Working through swaps on an antibody Fv against a PTS EIIB type-2 domain protein

The target is a PTS EIIB type-2 domain-containing protein from Bacillota.

Target sequence: MKIACVCAMGLGSSLILRMTVETALKQLHMKDVEVEVVDTSTARGSQADIIVSSHSFCEQLSDMGVAMIEVVNYTDANYIKEQLQKILFAQ

Starting Fv, with VH and VL each numbered sequentially from its first residue: VH: QVQLQQSGAEVKKPGESLKISCKGSGYSFTSYFIGWVRQMPGKGLEWMGIISPDVGLTRYSPSFQGQVTISADKSISTAYMQWSSLKASDTAMYYCARILLIGSGGSGLQVDWIFDIWGQGTMVTVSS VL: DIQMTQSPSTLSASVGDRVTITCRASQSIDISVAWYQQKPGKAPKLLIYQASTLQSGVPSRFSGSESGTEFTLTISSLQPDDFATYYCQQTTNFPLTFGQGTKLEIK

The two are predicted to dock like this:
Amino acid sequence: MKIACVCAMGLGSSLILRMTVETALKQLHMKDVEVEVVDTSTARGSQADIIVSSHSFCEQLSDMGVAMIEVVNYTDANYIKEQLQKILFAQ
Amino acid sequence: QVQLQQSGAEVKKPGESLKISCKGSGYSFTSYFIGWVRQMPGKGLEWMGIISPDVGLTRYSPSFQGQVTISADKSISTAYMQWSSLKASDTAMYYCARILLIGSGGSGLQVDWIFDIWGQGTMVTVSS
Amino acid sequence: DIQMTQSPSTLSASVGDRVTITCRASQSIDISVAWYQQKPGKAPKLLIYQASTLQSGVPSRFSGSESGTEFTLTISSLQPDDFATYYCQQTTNFPLTFGQGTKLEIK
Repeated sequence: MKIACVCAMGLGSSLILRMTVETALKQLHMKDVEVEVVDTSTARGSQADIIVSSHSFCEQLSDMGVAMIEVVNYTDANYIKEQLQKILFAQ
Repeated sequence: QVQLQQSGAEVKKPGESLKISCKGSGYSFTSYFIGWVRQMPGKGLEWMGIISPDVGLTRYSPSFQGQVTISADKSISTAYMQWSSLKASDTAMYYCARILLIGSGGSGLQVDWIFDIWGQGTMVTVSS
Repeated sequence: DIQMTQSPSTLSASVGDRVTITCRASQSIDISVAWYQQKPGKAPKLLIYQASTLQSGVPSRFSGSESGTEFTLTISSLQPDDFATYYCQQTTNFPLTFGQGTKLEIK
């Protein structure tokens, strides 16, 4: 399983979002999940199974047919944990 | 010590309701999912469904959808299975189990749902 | 749905024997197989997951392998404690499904 955190330029917000995703995965005790930070062009080639990003980037990437977690608060690990569970149970 | 303690054996008549319980201890209950497995007398194991106690999400096996209700009360670290009207064919052993979740290298959103810790079982007998 | 076809249904063996139990998936599931041991009147116990990974506390005489859609559980030198019923499970696609079981009996 691969999760892509898609951010605009700069490492600050992208690092925070990656840390928040990794916190949610740790709280679920999920193993062997790859988390990466990419821009939109790299995301299209990343073979990610889940994209975590803002509304605008999720909308830009909506044609990929990949599960999306749209975030407003980049530090909200509980929200990401909840959305991961919804995706897993919908399979 | 990680444990799932199930409620005691039940003897019921057809048409009666029943709620059985599965209490987790020795671990963070809301950090794991709970699965339910039926074993009819002298038969194999059948997956019935799963629940996330954290958010209340459920997934049922098609064979059991609409036949049982799976629920949880995270404030007391307990999952439940419930029948509104028992049938004689519901006579079985019912196990709860904790789910070990592993992200696999497989296709799509694929993960492994593994039953790593099992309750002792609740025998349910339904007869006239 | 993915069917798990387990064979044999019953296996008679002696202490010290090498035994092999086979489980076949009806379609590709990569390594997403678990093996459980169940003794009469007891809950199942996880032995192996992801086809070949031993659960903590399981004796090293147990091993698992895969080839395509065929999965095997091997006990290298059978002990008295190993006489039980064994189940495989595919762990990745809903509905989750078990094999029918293999009863391992004393010869």

Everything below, structures and outcomes alike, was computed by a model that judged the interface it had predicted; nothing was measured in a lab.

The first round tried VH G108Y + L109N, neighbors in CDR-H3. Gly108 only grazed the target's Asp49. Leu109 was buried against the target's Asp49, Ile50, Ala67, Ile87 and Gln91, and its backbone hydrogen-bonded to Gln91. Predicted affinity was far lower than the starting design's, so the start remained the incumbent. The model found no reliable placement for the variant, leaving no new contacts to read. A likely reason is that a polar Asn suits a largely greasy pocket poorly, though the bulky Tyr beside it could equally be to blame.

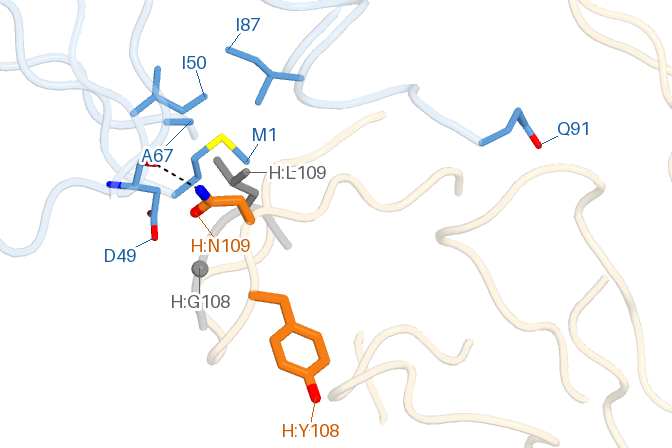
Close-up of VH G108Y + L109N, with the old side chains gray, the new ones orange, and target residues including Asp49, Ile50, Ile87 and Gln91 blue. Each close-up shows one of several predicted models, with close polar atoms joined by dashes; only those that persist from model to model count as bonds in the text.

Round two was VH F33D + Q110R. Phe33, in CDR-H1, packed against the target's Leu28, Gln85 and Phe89, while Gln110, in CDR-H3, had only light contact with Met1 and Gln91. Computed binding went down sharply, and the incumbent stayed. Again no dependable pose emerged. Putting a charged Asp where an aromatic ring had sat against Leu28 and Phe89 probably hurt, but this round alone couldn't clear Arg110.

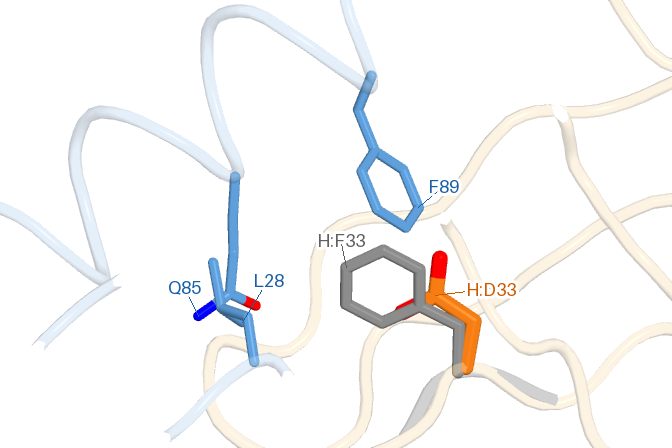
Close-up of VH F33D, the variant laid onto the earlier design's pose, with target Leu28, Gln85 and Phe89.

Next came VH S52N + L109T. Ser52, in CDR-H2, hydrogen-bonded to the target's Gln85 and packed on Phe89; Leu109 filled the same pocket as before. The pair scored far below the incumbent, which was kept. With no trustworthy pose, the cause has to be guessed: Thr is smaller and more polar than Leu, and Asn is larger than Ser, so either swap could have disturbed its spot.

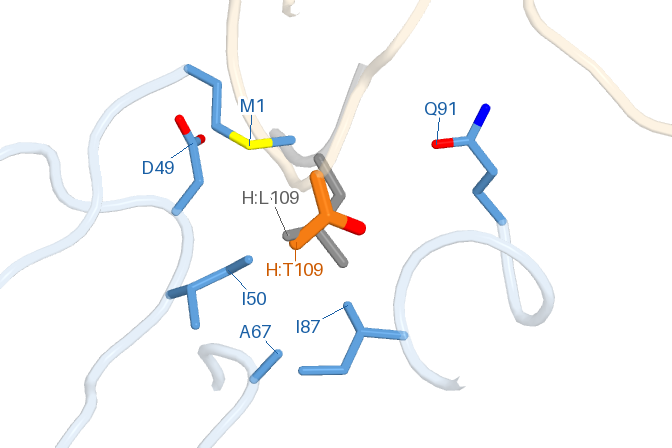
Close-up of VH L109T, with target residues including Met1, Asp49, Ile50, Ile87 and Gln91.

Round four paired VH R59Q + S104G. The side chain of Arg59, in CDR-H2, hydrogen-bonded to the backbone of the target's Phe89 and Gln91. Ser104, in CDR-H3, shared a backbone-to-backbone hydrogen bond with Met1. Predicted affinity came out lower, a plain loss rather than a collapse, and the incumbent held. Gln59 just brushed Gln91 and Gly104 lost its steady contact, although VH Leu101 gained a backbone-to-backbone hydrogen bond with the target's Lys31. Gln is shorter than Arg and uncharged, which may be why it failed to replace those bonds.

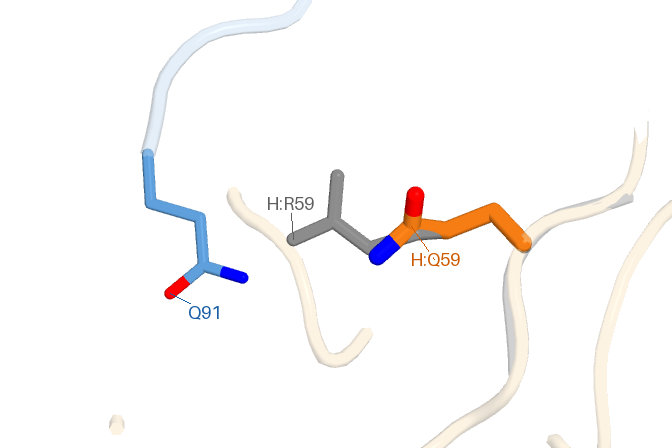
Close-up of VH R59Q, the old binder laid onto the new pose, with target Gln91.

Round five stayed in CDR-H3 with VH I99V + G103A. Ile99 had no steady contact with the target, and Gly103 made a backbone-to-backbone hydrogen bond with Lys31. The model scored this about level with the incumbent, so nothing was carried forward. Val99 still touched nothing. Ala103 kept the bond to Lys31 and added packing on the target's Asp32, while VL Phe94 lost its packing on Gln91. One extra methyl seems to have been tolerated here without a clear benefit.

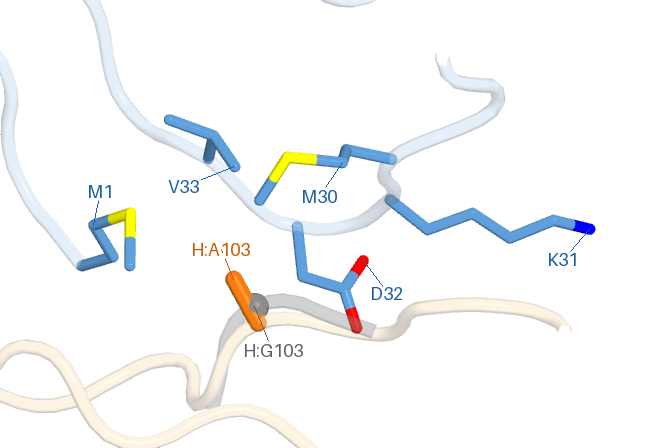
Close-up of VH G103A, with target residues including Met30, Lys31 and Asp32.

The swap in round six was VH Q110R + VL D30S. Gln110 still had only its light touch on the target's Met1 and Gln91, and VL Asp30, in CDR-L1, had no steady contact at all. Computed binding went up by a large margin, and this design became the incumbent. Oddly, neither new residue did more than the old one at the interface. Around them, VH Leu101 gained a backbone-to-backbone hydrogen bond with Lys31 and VH Leu109 packed on Met1, but Leu109's backbone bond to Gln91 was lost. Those contacts don't explain so large a gain, and the two swaps can't be separated. The result does make F33D the likelier culprit in round two.

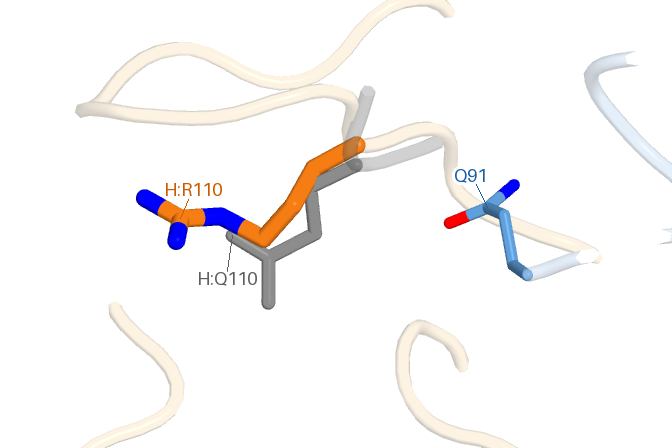
Close-up of VH Q110R, with target Gln91.

Round seven changed VH Y32H + T58R on the new incumbent. Tyr32, in CDR-H1, packed on the target's His29; Thr58, in CDR-H2, lightly touched Phe89. The variant scored far below the incumbent and was dropped. The pose moved: His32 made only glancing contact with His29 and Lys31, and Arg58 had no steady contact. VH Ser31 (through its backbone) and Ser52 now hydrogen-bonded to His29, and Phe33 packed there too, but Phe33 left Leu28 and Gln85 and VH Ile50 left Phe89. His is smaller and more polar than Tyr, so it may have anchored that edge less well, though Arg58 may share the blame.

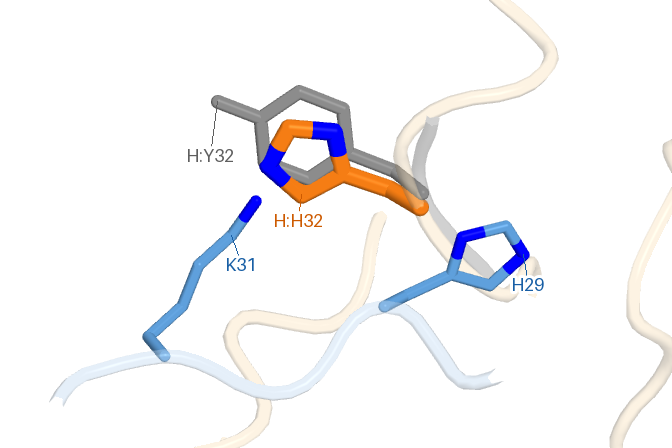
Close-up of VH Y32H, the old binder laid onto the new pose, with target His29 and Lys31.

Round eight tried tyrosines on both chains, VH T58Y + VL Q50Y. Thr58 sat at the fringe of Phe89, and VL Gln50, in CDR-L2, at the fringe of the target's Asp32. Predicted affinity was lower, and the incumbent stood. Both new rings had the same light contacts as the residues they replaced, while VH Leu101 lost its bond to Lys31 and VH Leu109 its packing on Met1. Extra aromatic bulk evidently bought no firmer grip; how it led to the losses elsewhere isn't clear.

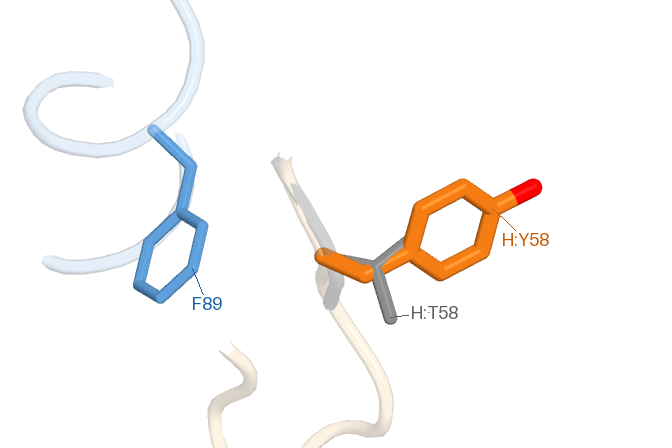
Close-up of VH T58Y, with target Phe89.

In round nine, VH S52D + D54I altered two CDR-H2 neighbors. Ser52 hydrogen-bonded to Gln85 and packed on Phe89; Asp54 formed a salt bridge with the target's Lys81 and also hydrogen-bonded to Gln85. Computed binding dropped steeply, leaving the incumbent in place, and no reliable pose came back. Ile carries no charge to pair with Lys81, which is a sensible explanation, but Asp52 was changed at the same time.

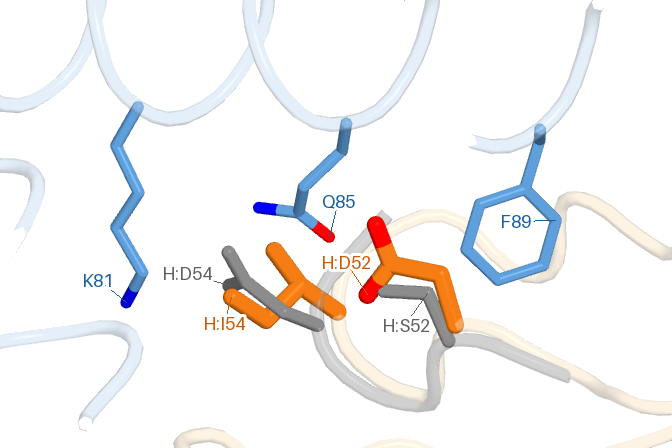
Close-up of VH S52D + D54I, the variant laid onto the earlier design's pose, with target Lys81, Gln85 and Phe89.

Round ten was VH Y32N + W113I. Tyr32 packed on His29, and Trp113, in CDR-H3, lay against the target's Leu88 and Phe89. The result was a much lower predicted affinity, so the swap went no further. The model couldn't place the variant dependably. Both swaps gave up an aromatic ring, which probably cost a good deal of contact area, but the round doesn't say which loss mattered more.

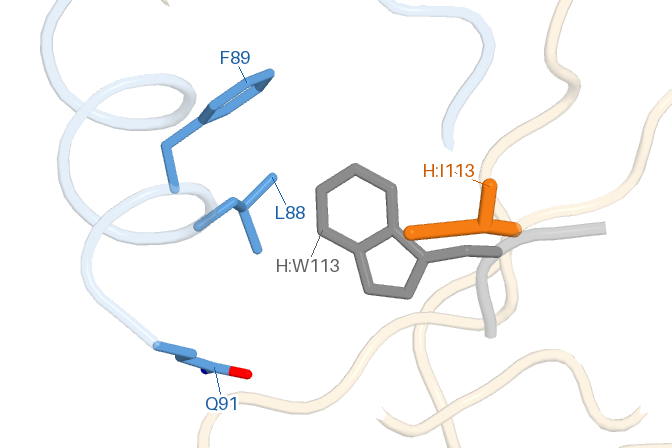
Close-up of VH W113I, with target Leu88, Phe89 and Gln91.

Then came VH S52K + R59G, again in CDR-H2. Ser52 had its hydrogen bond to Gln85 and its packing on Phe89, and the Arg59 side chain held the backbone of Phe89 and Gln91. This one landed far below the incumbent in the model, and the incumbent was retained. There was no settled pose to inspect. Gly has no side chain with which to make Arg59's bonds, a likely part of the loss, while the long, charged Lys52 may have added to it.

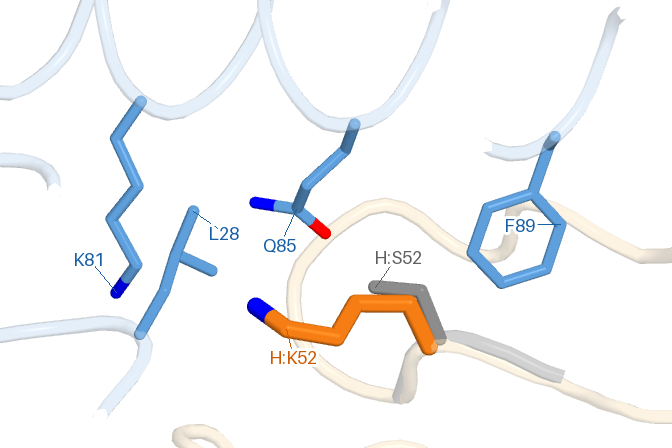
Close-up of VH S52K, the variant laid onto the earlier design's pose, with target Leu28, Lys81, Gln85 and Phe89.

Round twelve combined VH L57Y + R59H. Leu57, in CDR-H2, packed on the target's Gln85, Lys86 and Phe89, next to Arg59 with its bonds to the backbone of Phe89 and Gln91. Computed binding was far down, and the incumbent survived. The pose shifted so that neither Tyr57 nor His59 kept steady contact. VH Phe33 lost Gln85 and Phe89, and Tyr32 traded His29 for Lys31, while VH Ser31's backbone picked up hydrogen bonds to His29 and Lys31. Tyr is bulkier than Leu and His shorter than Arg, so a poor fit at either position is plausible.

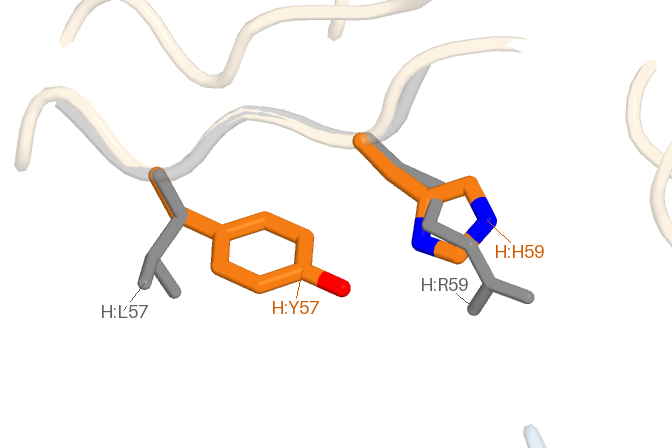
Close-up of VH L57Y + R59H, the old binder laid onto the new pose, with no target residue close enough to be drawn.

Round thirteen was VH F33Y + V55A. Phe33 packed on Leu28, Gln85 and Phe89; Val55, in CDR-H2, packed on the target's Glu82 and Gln85. The model put the pair far below the incumbent, which stayed put. Tyr33 kept Gln85 and Phe89 but not Leu28, and Ala55 only skimmed Gln85. Asp54 lost its hydrogen bond to Gln85, and Leu101 its bond to Lys31. Arg59 did gain packing on Phe89, and Leu109 swapped packing on Gln91 for a backbone hydrogen bond to it. The polar hydroxyl on Tyr and the smaller Ala are both reasonable suspects.

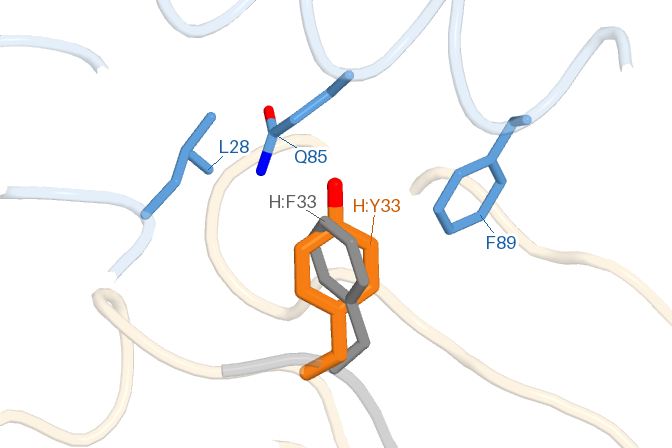
Close-up of VH F33Y, with target Leu28, Gln85 and Phe89.

Next was VH T30E + R59L. Thr30, in CDR-H1, lightly touched Lys81, and Arg59 made its usual side-chain bonds to the backbone of Phe89 and Gln91. Predicted affinity fell a long way, and the incumbent was unchanged. Glu30 made no steady contact, despite the positive Lys81 nearby. Leu59 packed on Phe89 but cannot hydrogen-bond through its side chain, so greasy contact alone probably didn't make up for what Arg59 had supplied.

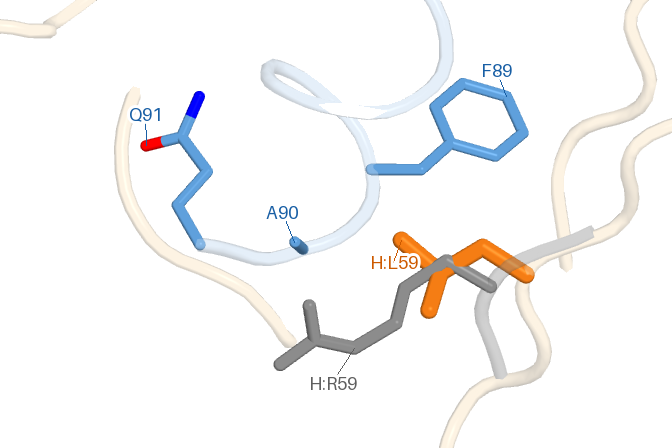
Close-up of VH R59L, with target Phe89, Ala90 and Gln91.

Round fifteen returned to position 33 with VH F33I + D116E. Phe33 packed on Leu28, Gln85 and Phe89, while Asp116, in CDR-H3, had no steady contact with the target. The variant scored above the incumbent, a clear but not huge gain, and took its place. Ile33 packed on Phe89 alone, Glu116 still touched nothing, and the backbone of VH Gly108 lost a hydrogen bond to Asp49. Ile does keep the position nonpolar, but fewer contacts with a better score is something the contact picture doesn't explain, and Glu116 may have contributed.

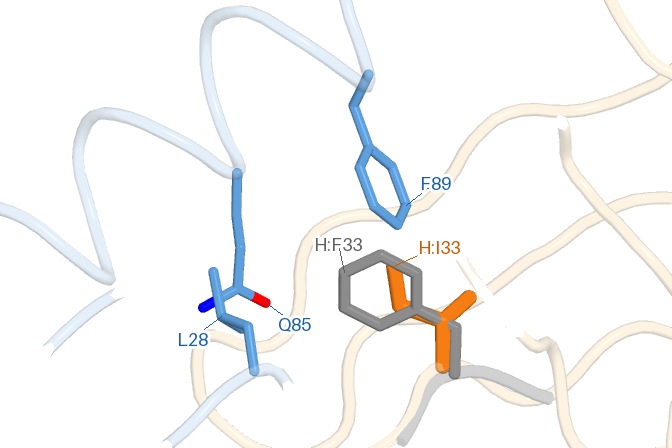
Close-up of VH F33I, with target Leu28, Gln85 and Phe89.

On that updated design, round sixteen made VH R59K + L109N. Arg59 had its bonds to the backbone of Phe89 and Gln91. Leu109 packed on Met1, Asp49, Ile50, Ile87 and Gln91, with a backbone hydrogen bond to Gln91. The computed score was about the same, so the incumbent was kept. Lys59 preserved both bonds and added packing on Phe89, consistent with a long, positive side chain being what matters there. Asn109 lost all steady contact, yet the score barely moved, which the contacts leave unexplained. It also makes Asn109 a less certain cause of the first round's collapse.

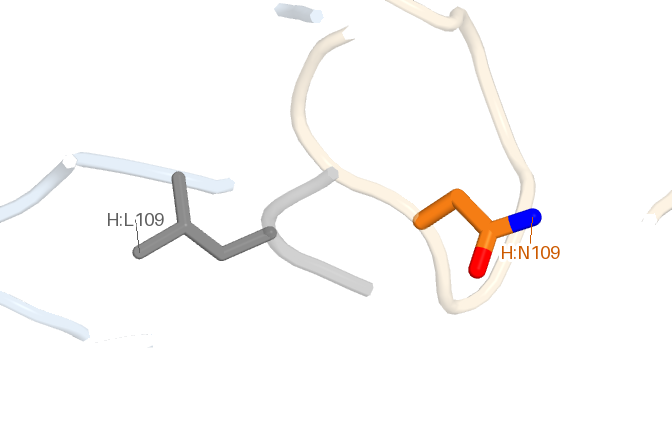
Close-up of VH L109N, the old binder laid onto the new pose, with no target residue close enough to be drawn.

Round seventeen was VH I33L + D54R. Ile33 packed on Phe89, and Asp54 held its salt bridge to Lys81 and hydrogen bond to Gln85. Computed binding went down drastically, and the incumbent remained. No dependable pose was found. Arg54 would set positive charge against positive Lys81, the simplest explanation, so this says little about Leu33 by itself.

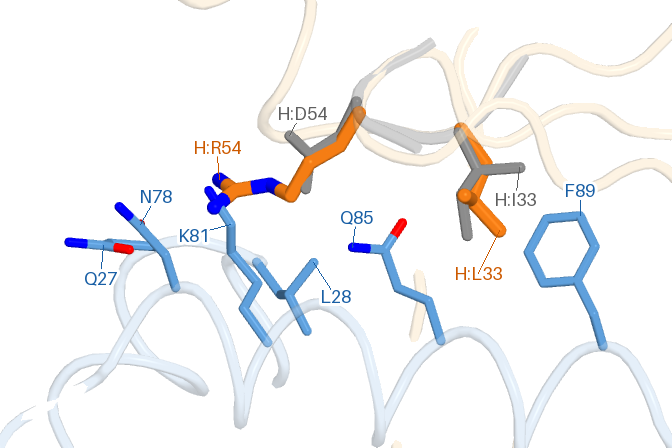
Close-up of VH I33L + D54R, the variant laid onto the earlier design's pose, with target residues including Leu28, Lys81, Gln85 and Phe89.

Round eighteen tried VH S52P + V55Y. Ser52 hydrogen-bonded to Gln85 and packed on Phe89, and Val55 packed on Glu82 and Gln85. The model scored it far below the incumbent, with no reliable pose. Pro lacks Ser's hydroxyl and Tyr is much larger than Val, so lost bonding and crowding are both possible causes.

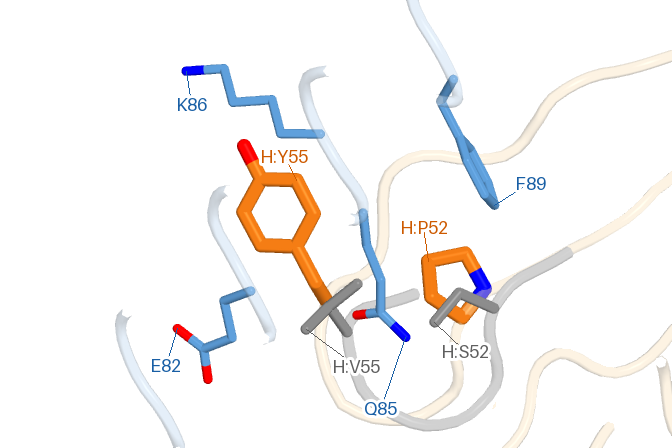
Close-up of VH S52P + V55Y, with target Glu82, Gln85, Lys86 and Phe89.

That was the last round, so the best design overall was the one from round fifteen. It carries VH F33I, Q110R and D116E plus VL D30S, and its predicted affinity is far higher than the start's.

Final Fv, VH and VL: VH: QVQLQQSGAEVKKPGESLKISCKGSGYSFTSYIIGWVRQMPGKGLEWMGIISPDVGLTRYSPSFQGQVTISADKSISTAYMQWSSLKASDTAMYYCARILLIGSGGSGLRVDWIFEIWGQGTMVTVSS VL: DIQMTQSPSTLSASVGDRVTITCRASQSISISVAWYQQKPGKAPKLLIYQASTLQSGVPSRFSGSESGTEFTLTISSLQPDDFATYYCQQTTNFPLTFGQGTKLEIK

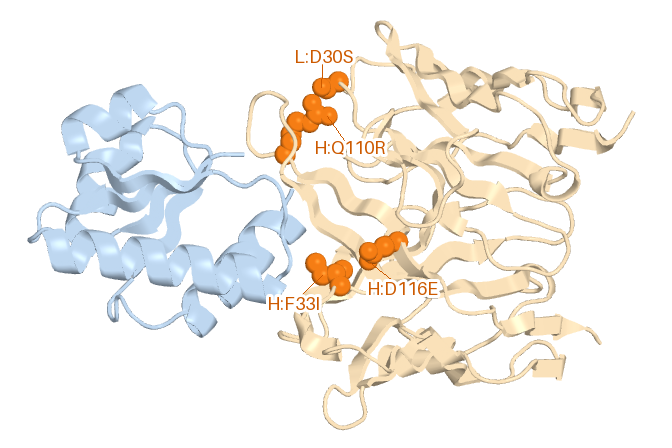
The whole final complex, target pale blue and binder pale orange, with the side chains that differ from the start shown as orange spheres.

So what does this target want from a binder? The predictions favor a VH-led interface centered on the target's Phe89, with VL adding little beyond Phe94 against Gln91. At VH 33 they favor a nonpolar side chain: Ile arrived with a gain, while Asp and Tyr arrived with large losses. Leu's failure came alongside D54R, so it remains untested on its own.

CDR-H2 looks the least forgiving. Position 54 wants a negative charge for Lys81; both Ile and Arg went with collapses. Position 52 seems to want a small, polar Ser, since Asn, Asp, Lys and Pro all failed, though always with a partner swap. Position 59 wants a long, positive side chain that can reach the backbone of Phe89 and Gln91: Lys held level, while Gln, Gly, His and Leu came with losses. Leu57 and Val55 are best left as modest nonpolar residues, on thinner evidence.

Aromatic rings at Tyr32 and Trp113 also look worth keeping, against His29 and against Leu88 and Phe89. In CDR-H3, the backbone bonds around positions 101 to 104 run along the target's Met1 and Lys31, and Ala was tolerated at 103. Leu109 fills a mostly greasy pocket, but its importance is unsettled, because Asn there came with a collapse once and a tie once.

The things to avoid are positive charge facing Lys81, charge or added polarity against Phe89 at position 33, and extra bulk in CDR-H2. The gains that came with Q110R, D30S and D116E are worth remembering too: all three sit at or beyond the edge of the interface, and neither their separate shares nor their mechanism is known.